Interviewer: The starting design is an antibody Fv against an HTH hxlR-type domain-containing protein from Bacteroidota.

The target sequence is: MKTKQQAIIEKICPLEFAVNTISGKWKIPIIWRINEGEKRPSEMLRGIVSVDRRVLNQQLKELEGDGILSKKSFNELPPRVEYTLTPLGEKLVEVLWKLNAWGELLMEEKANN

The starting antibody is: VH: QVQLQESGPGLVKPSETLSLTCTVSGFDWTMIKYHWVRQAPGKGLEWLGVIRDNGKPKYNTPFTSRLTISVDTSKNQFSLKLSSVTAADTAVYYCARDVFGFTVHWGQGTLVTVSS VL: EIVLTQSPDFQSVTPKEKVTITCRASQSIGANLHWYQQKPDQSPKLLIKHADLLSSGIPSRFSGSGSGTDFTLTINSLEAEDAATYYCQQNRNKRSTFGQGTKLEIK

The two are predicted to dock like this:
Amino acid sequence: MKTKQQAIIEKICPLEFAVNTISGKWKIPIIWRINEGEKRPSEMLRGIVSVDRRVLNQQLKELEGDGILSKKSFNELPPRVEYTLTPLGEKLVEVLWKLNAWGELLMEEKANN
Amino acid sequence: QVQLQESGPGLVKPSETLSLTCTVSGFDWTMIKYHWVRQAPGKGLEWLGVIRDNGKPKYNTPFTSRLTISVDTSKNQFSLKLSSVTAADTAVYYCARDVFGFTVHWGQGTLVTVSS
Amino acid sequence: EIVLTQSPDFQSVTPKEKVTITCRASQSIGANLHWYQQKPDQSPKLLIKHADLLSSGIPSRFSGSGSGTDFTLTINSLEAEDAATYYCQQNRNKRSTFGQGTKLEIK
């Protein structure tokens, strides 16, 4: 039995789906900081100056829901949460390295015109 | 255009503290890691440690008791202090700026000699 | 601690020949392996990042390959200017290490 969401997935190519999943201002910076070892939202908030806590938390929730991040909650006072990359998220990081290499070529082309 | 320059005394006496500063030209300190690396004469590169744009340092294990790395964003500087030096700490010291691993900028290096 | 072991320590090579330098990690580091070139009295220069990505401005005769524990730097047609010491570096777990270096000389 197909949900509405499953029907949409069947109508879009995997490339479009991937781009839509990581689009927006915050997803790539968050993924990369977690890849560099920032596990706590407070660490990311200090590094991403223009994002507020509510927006950051929503982005993290979306990335978790998409299977890119895994969340661990620790029963402490105050409560502590940490995020790490899932195996799917680690594969995405490999794609981002290649996308960055292409972006460098594009930036070089623009600088020379 | 990012440029890095190491500065500090070229001669330090044994048992004293080696202190260096890296001055970075012209850019915001976001999304960045700052490294210190040294190279003893005729030897290979040795990573000393890193400090992140959120102020969290990490040190190479042999140096954890002697090494302090700090950043002063108001002066666009980051610093190295290595205590209790010996002749084994004689080396060229490099600072380096790492932008998410995509781009790395190196200083020219400064020789520090530990001698009586 | 992750130890990187390069091979060979030294190689003397005729211009235009293919050169291969290897780096072995003591444990798996995925593709988190970078290659640097250092000429005498100069700062290190990044050649290859993330195992196989050519750094900006580096000639295409340089290439990298490998993943996990075994990595290779290749110079397909050696030029005289390539005489230098080459280092592999890893950044796994926020702590970095360098290999011991491979000195490359021209015959």
């Amino acid at each position: 039995m197909k949900t509405k969401q499953q029907a949409i997935i069947e109508k879009i190519c995997p490339l479009e789906f991937a781009v839509n999943t990581i689009s927006g201002k915050w997803k790539i910076p968050i993924i990369w900081r977690i890849n560099e070892g920032e596990k706590r939202p407070s660490e990311m908030l200090r590094g991403i100056v223009s994002v507020d806590r509510r927006v950051l938390n929503q982005q993290l929730k979306e990335l978790e829901g998409d299977g890119i991040l895994s969340k661990k909650s620790f029963n402490e006072l105050p409560p502590r949460v940490e995020y790490t990359l899932t195996p799917l998220g680690e594969k995405l990081v490999e794609v981002l390295w290649k996308l960055n290499a292409w972006g460098e070529l594009l930036m070089e082309e623009k600088a020379n015109n | 255009q990012v440029q890095l320059q190491e500065s500090g005394p070229g001669l330090v006496k044994p048992s004293e503290t080696l202190s260096l500063t890296c001055t970075v030209s012209g850019f915001d300190w976001t999304m960045i890691k700052y490294h210190w690396v040294r190279q003893a004469p005729g030897k290979g590169l040795e990573w000393l440690g890193v400090i992140r744009d959120n102020g969290k340092p990490k040190y190479n294990t042999p140096f954890t008791s002697r090494l302090t790395i700090s950043v002063d964003t108001s002066k666009n500087q980051f610093s190295l202090k290595l205590s209790s030096v010996t002749a084994a700490d004689t080396a060229v010291y490099y600072c380096a700026r790492d932008v998410f691993g995509f781009t790395v900028h190196w200083g020219q290096g400064t020789l520090v000699t530990v001698s009586s | 601690e992750i130890v990187l072991t390069q091979s060979p320590d030294f190689q003397s090579v005729t211009p235009k020949e293919k050169v291969t330098i290897t780096c072995r990690a003591s444990q798996s580091i995925g593709a988190n392996l970078h290659w640097y070139q250092q000429k005498p009295d100069q700062s290190p220069k990044l050649l290859i990042k993330h195992a196989d990505l050519l750094s900006s401005g580096i000639p295409s005769r340089f290439s990298g390959s490998g993943s996990g524990t075994d990595f290779t730097l290749t110079i397909n047609s050696l030029e005289a200017e390539d005489a230098a010491t080459y280092y592999c570096q890893q950044n796994r777990n926020k702590r970095s290490t360098f290999g011991q270096g491979t000195k490359l000389e021209i015959k």

How does it sit?

Designer: The heavy-chain loops meet a charged patch: K33 pairs with target E36, R52 with target E38, and D53 with target R33. Heavy-chain F100 and F102 rest against target W32. Light-chain H50 and L53 cover target W97, and light-chain K49 pairs with target E104. Numbering is sequential along each chain. All structures and effects here come from a structural model, so they are plausible predictions that no measurement has verified.

Interviewer: What happens with heavy-chain D53Q and light-chain K49M?

Designer: The modelled interaction gets much weaker. Both replacements remove a charge that forms a salt bridge, to target R33 and E104 respectively. Those pairs probably help anchor the antibody, but the mutant cannot be placed reliably, so its contacts are unknown.

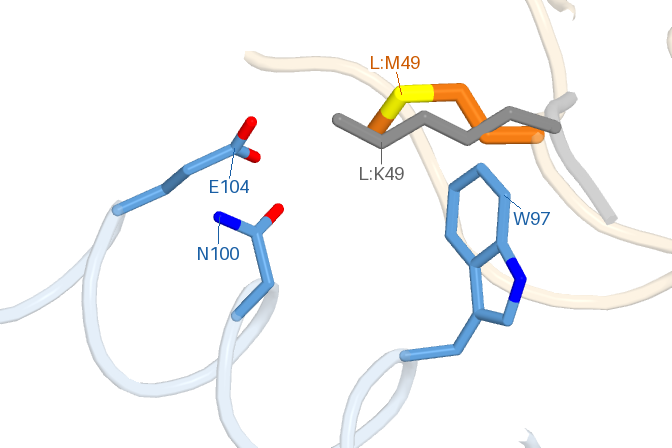
Light-chain K49M, overlaid on the earlier pose near target W97, N100 and E104, with the old side chain gray, the new one orange and target residues blue. Only one of the repeated predictions is pictured each time, with dashes for its possible hydrogen bonds; the description keeps to bonds found in a majority of the models.

Interviewer: And heavy-chain R52N with heavy-chain F102L?

Designer: That pair is predicted to be tolerated, with no gain, so the baseline stays. Asparagine gives up arginine's salt bridge to target E38 and its hydrogen bond to the E36 backbone. Leucine touches target W32, W97 and N100 just as phenylalanine does, suggesting that a nonaromatic hydrophobic group can serve there.

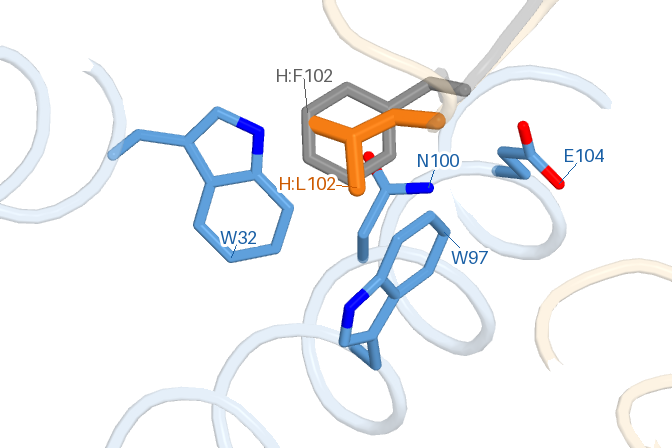
Heavy-chain F102L beside target W32, W97, N100 and E104.

Interviewer: What about heavy-chain M31N and light-chain H50M?

Designer: This mutant scores far below the baseline. The original methionine only grazes target P29 and R33, whereas the histidine lies against target E94 and W97 and hydrogen-bonds to both. Losing that polar ring is a plausible cause, though no dependable pose confirms it.

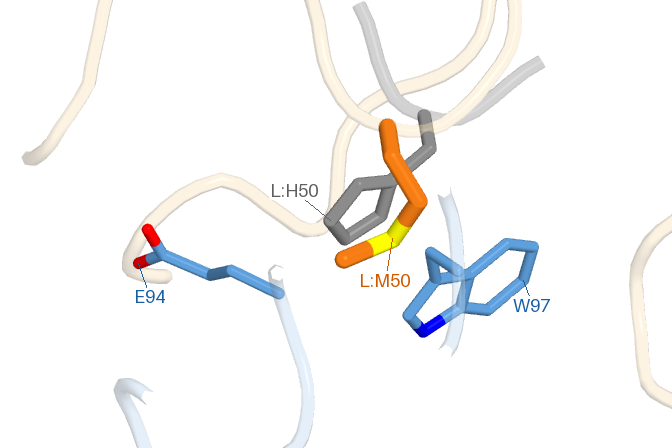
Light-chain H50M beside target E94 and W97.

Interviewer: How do light-chain H50V and K94Y fare?

Designer: They come out behind in the prediction. Valine cannot make histidine's side-chain hydrogen bonds, and tyrosine puts a bulky ring where lysine meets target E36 and G37. The mutant's placement is uncertain, so either could be responsible.

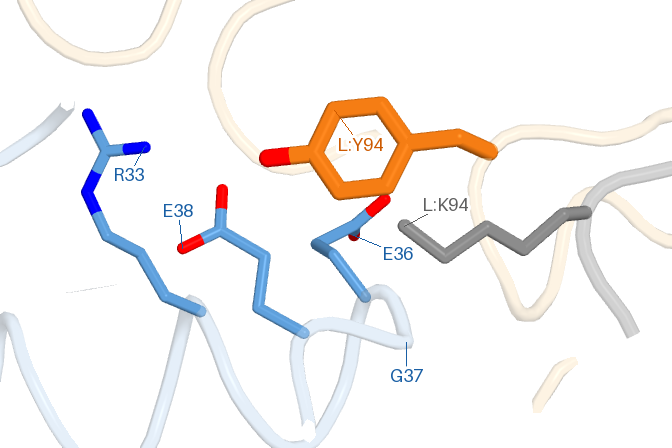
Light-chain K94Y near target R33, E36, G37 and E38.

Interviewer: What do heavy-chain N54S and D98W do?

Designer: The predicted effect is strongly negative. The asparagine only brushes target E38, E43 and R46, and the aspartate has no stable target contact, so lost contacts explain little. Tryptophan might distort its loop, but there is no trustworthy pose to check.

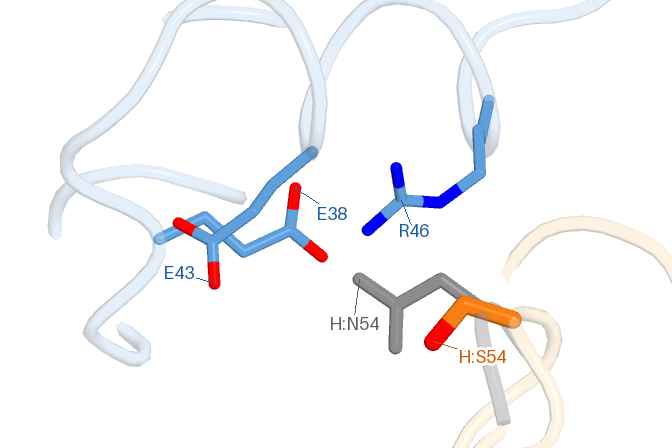
Heavy-chain N54S near target E38, E43 and R46.

Interviewer: And heavy-chain K33P with light-chain S55A?

Designer: The pair is predicted to be very damaging. Proline cannot keep the salt bridge to target E36 and may constrain the loop's backbone, while the serine has no lasting target contact to lose. The model settles on no clear arrangement, and the starting design remains the baseline.

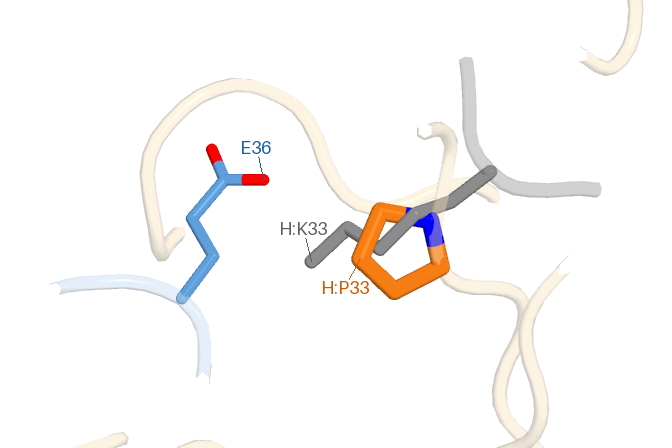
Heavy-chain K33P beside target E36.

Interviewer: What about heavy-chain T30Y and light-chain K94G?

Designer: The modelled interaction gets stronger, and both enter the baseline. Threonine hardly reaches target G47, whereas the larger tyrosine rests on target I48, a hydrophobic partner suited to a ring. Glycine gives up lysine's packing against target E36 and G37, perhaps relieving crowding. Elsewhere, heavy-chain M31 gains contact with target R33 and heavy-chain N54 with target E43, while heavy-chain F102 leaves target W32.

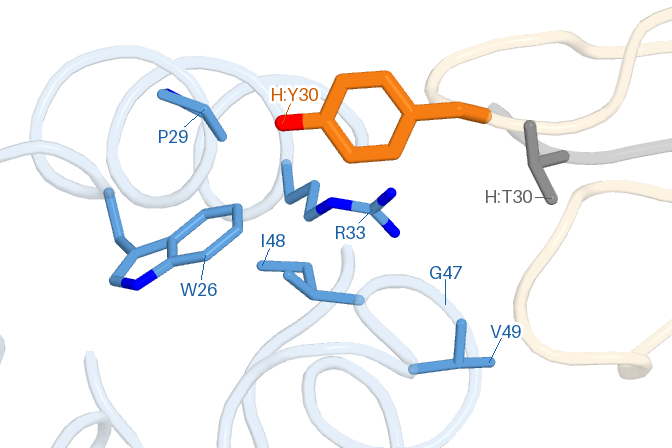
Heavy-chain T30Y among target W26, P29, R33, G47, I48 and V49.

Interviewer: How about heavy-chain K56S with light-chain N93R?

Designer: This mutant scores above the baseline and replaces it. The lysine pairs with target E43 but sits near the like charges of R40 and R46; neutral serine instead hydrogen-bonds to R46. The asparagine only skims target N35 and E36, while the longer arginine hydrogen-bonds to N35, lies against G37 and forms a salt bridge with E90. Light-chain D52 also pairs with target K98. Either replacement could supply the gain.

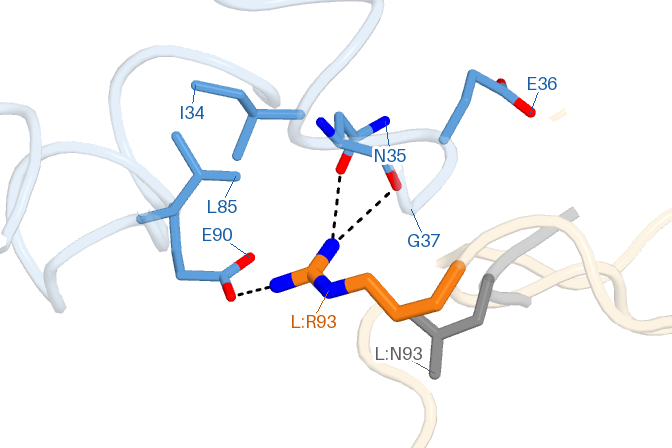
Light-chain N93R among target I34, N35, E36, G37, L85 and E90.

Interviewer: What follows from heavy-chain N54S and F100S?

Designer: The predicted effect is negative. Serine 54 keeps the hydrogen bonds to target E38 and R46, though not the one to the E43 backbone. Serine 100 still touches target W32, with a backbone hydrogen bond, but no longer covers E36. Losing the aromatic surface seems the likelier cost.

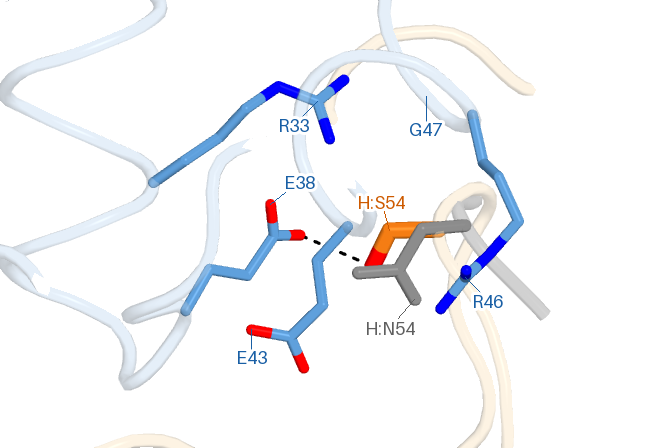
Heavy-chain N54S near target R33, E38, E43, R46 and G47.

Interviewer: And heavy-chain T103L with light-chain L33V?

Designer: They come out far behind in the prediction. The threonine only grazes target E104, and neither new side chain engages the target. Heavy-chain D98 ends up near the like charge of target E36. Direct contacts don't explain so large a drop; these positions may support the loops.

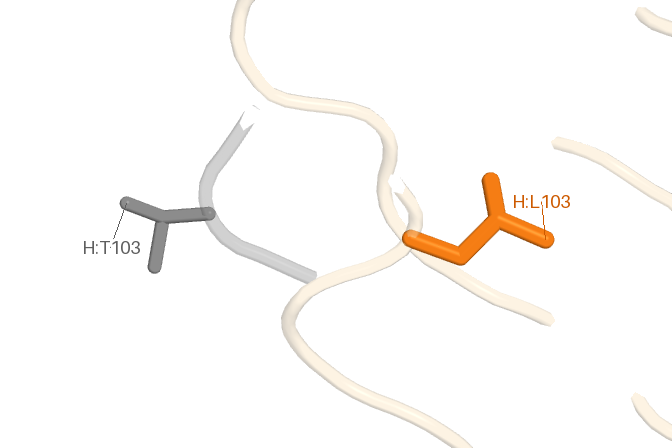
Heavy-chain T103L, with the old binder overlaid on the new pose and no target residue close enough to draw.

Interviewer: What about heavy-chain M31F and N54S?

Designer: The modelled interaction weakens. Phenylalanine keeps methionine's contacts with target P29 and R33 and adds W32, but the serine retains only its backbone hydrogen bond to target R46. The rigid ring may nudge the neighbouring loop away from target E38 and E43.

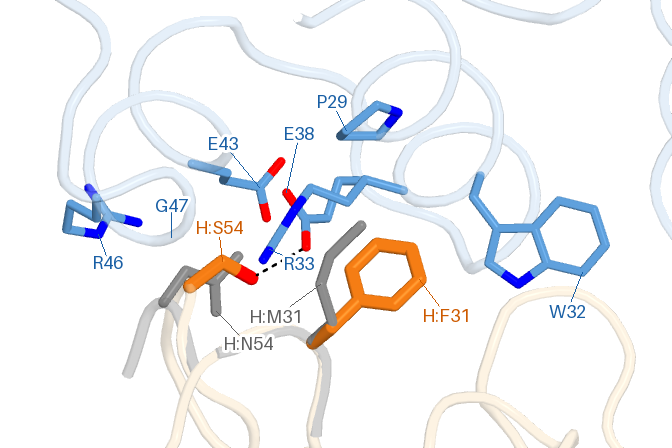
Heavy-chain N54S and M31F with target P29, W32, R33, E38, E43, R46 and G47.

Interviewer: How do heavy-chain D53E and G101E compare?

Designer: They score far below the baseline. Glutamate 53 keeps the charge yet loses the salt bridge to target R33, so length may matter. Glutamate 101 merely brushes target W97, as glycine does, while probably restricting the loop. Heavy-chain N54 also loses its hydrogen bonds to target E38 and R46.

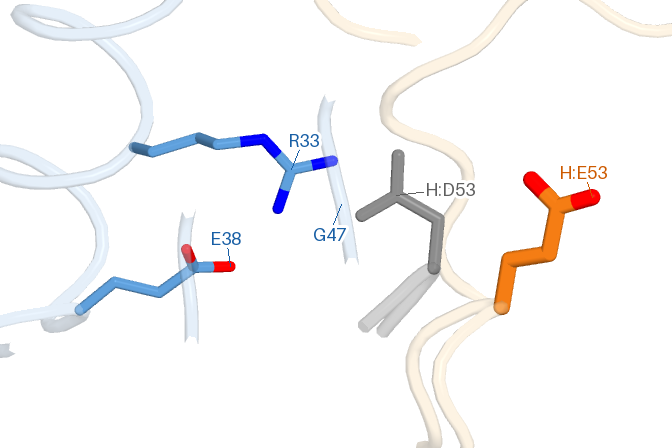
Heavy-chain D53E near target R33, E38 and G47.

Interviewer: And heavy-chain N54S with light-chain N91H?

Designer: This combination is predicted to be advantageous and becomes the baseline. Histidine brings a ring against target W97, where the light-chain asparagine makes no stable contact. Serine keeps hydrogen bonds to target E38 and R46 and rests against E43. Since N54S also appears in mutants that fall behind, histidine is the likelier contributor, although neither is tested alone.

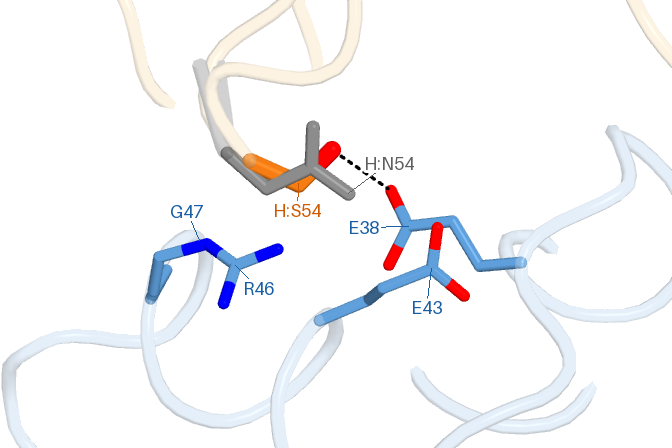
Heavy-chain N54S beside target E38, E43, R46 and G47.

Interviewer: What do heavy-chain K33S and K58S do?

Designer: Their predicted effect is negative. Both lysines hold target E36, the first by a salt bridge and the second through the target's backbone, and neither short serine reaches it. Light-chain H91 picks up a hydrogen bond to that glutamate, but the like charge of heavy-chain D98 now sits nearby. Heavy-chain Y30, M31 and D53 also lose packing.

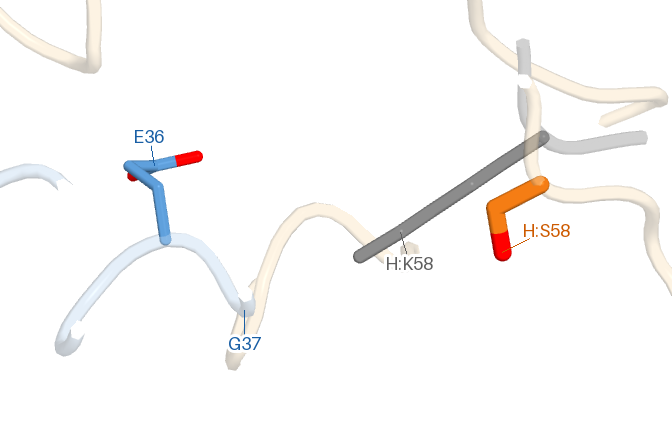
Heavy-chain K58S near target E36 and G37.

Interviewer: What about heavy-chain M31E and S54N?

Designer: The modelled interaction becomes far weaker. Glutamate gains a salt bridge to target R33 but abandons methionine's contacts with P29 and W32, suggesting that this spot prefers nonpolar coverage. Asparagine still hydrogen-bonds to target E38 and is present in earlier baselines, so it seems less suspect. The pair between light-chain D52 and target K98 also disappears.

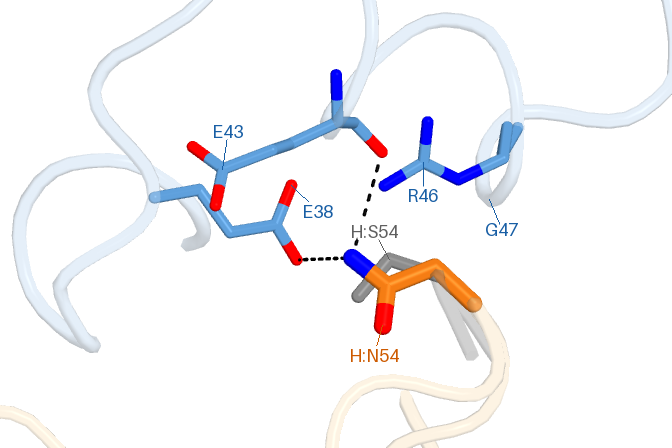
Heavy-chain S54N beside target E38, E43, R46 and G47.

Interviewer: And heavy-chain D53A with heavy-chain S56A?

Designer: Together they are predicted to be highly damaging. Neither alanine engages the target. The serine has only glancing contacts to lose, but removing aspartate costs the salt bridge to target R33 and packing against G47. Heavy-chain R52 now sits near target R33, a repulsion that the aspartate may otherwise offset.

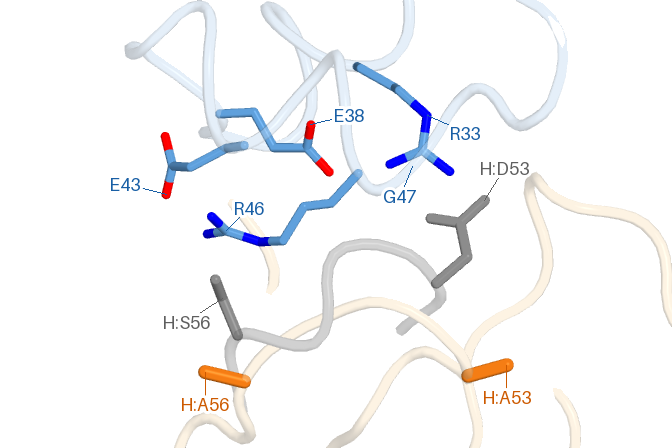
Heavy-chain D53A and S56A with target R33, E38, E43, R46 and G47.

Interviewer: How do heavy-chain K33R and F100W fare?

Designer: They come out far behind in the prediction. Arginine keeps the salt bridge to target E36, and tryptophan stays on target W32 but trades R33 and E36 for I28 and P29. Meanwhile heavy-chain Y30, D53 and S54 lose their packing against target I48, G47 and E43 respectively. The added bulk may lever those loops away.

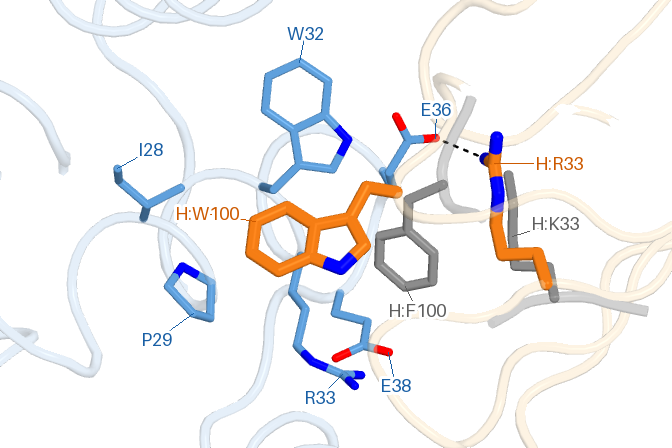
Heavy-chain F100W and K33R with target I28, P29, W32, R33, E36 and E38.

Interviewer: Which design is best overall?

Designer: The one carrying heavy-chain T30Y, N54S and K56S with light-chain N91H, N93R and K94G. It scores far above the start, and its interface is predicted with confidence.

Its sequence is: VH: QVQLQESGPGLVKPSETLSLTCTVSGFDWYMIKYHWVRQAPGKGLEWLGVIRDSGSPKYNTPFTSRLTISVDTSKNQFSLKLSSVTAADTAVYYCARDVFGFTVHWGQGTLVTVSS VL: EIVLTQSPDFQSVTPKEKVTITCRASQSIGANLHWYQQKPDQSPKLLIKHADLLSSGIPSRFSGSGSGTDFTLTINSLEAEDAATYYCQQHRRGRSTFGQGTKLEIK

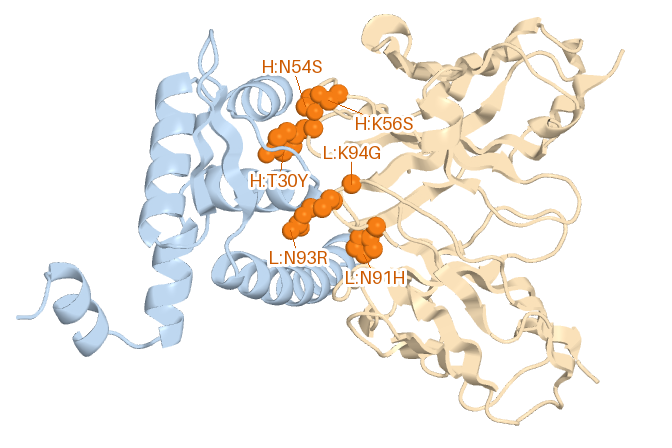
The whole final complex, with the target pale blue, the binder pale orange and side chains that differ from the start as orange spheres.

Interviewer: So what does this target want from a binder?

Designer: The predictions favor covering its tryptophans: heavy-chain M31, F100 and F102 on target W32, and light-chain H50, L53 and H91 on target W97. Around them they favor matched charges, especially heavy-chain K33 against target E36 and the short heavy-chain D53 against target R33, with light-chain K49, D52 and R93 meeting target E104, K98 and E90. At the edges, they favor a ring at heavy-chain 30 for target I48, small neutral polar residues at heavy-chain 54 and 56 near target R46, and glycine at light-chain 94. Heavy-chain 52 and 102 appear to allow some variation.

They disfavor removing the charges at heavy-chain 33 and 53, replacing light-chain H50 with a nonpolar residue, putting charge or a ring at heavy-chain 31, resizing heavy-chain F100, and disturbing residues that may support the loops. Because every mutant carries paired replacements, each preference for a single position remains an inference.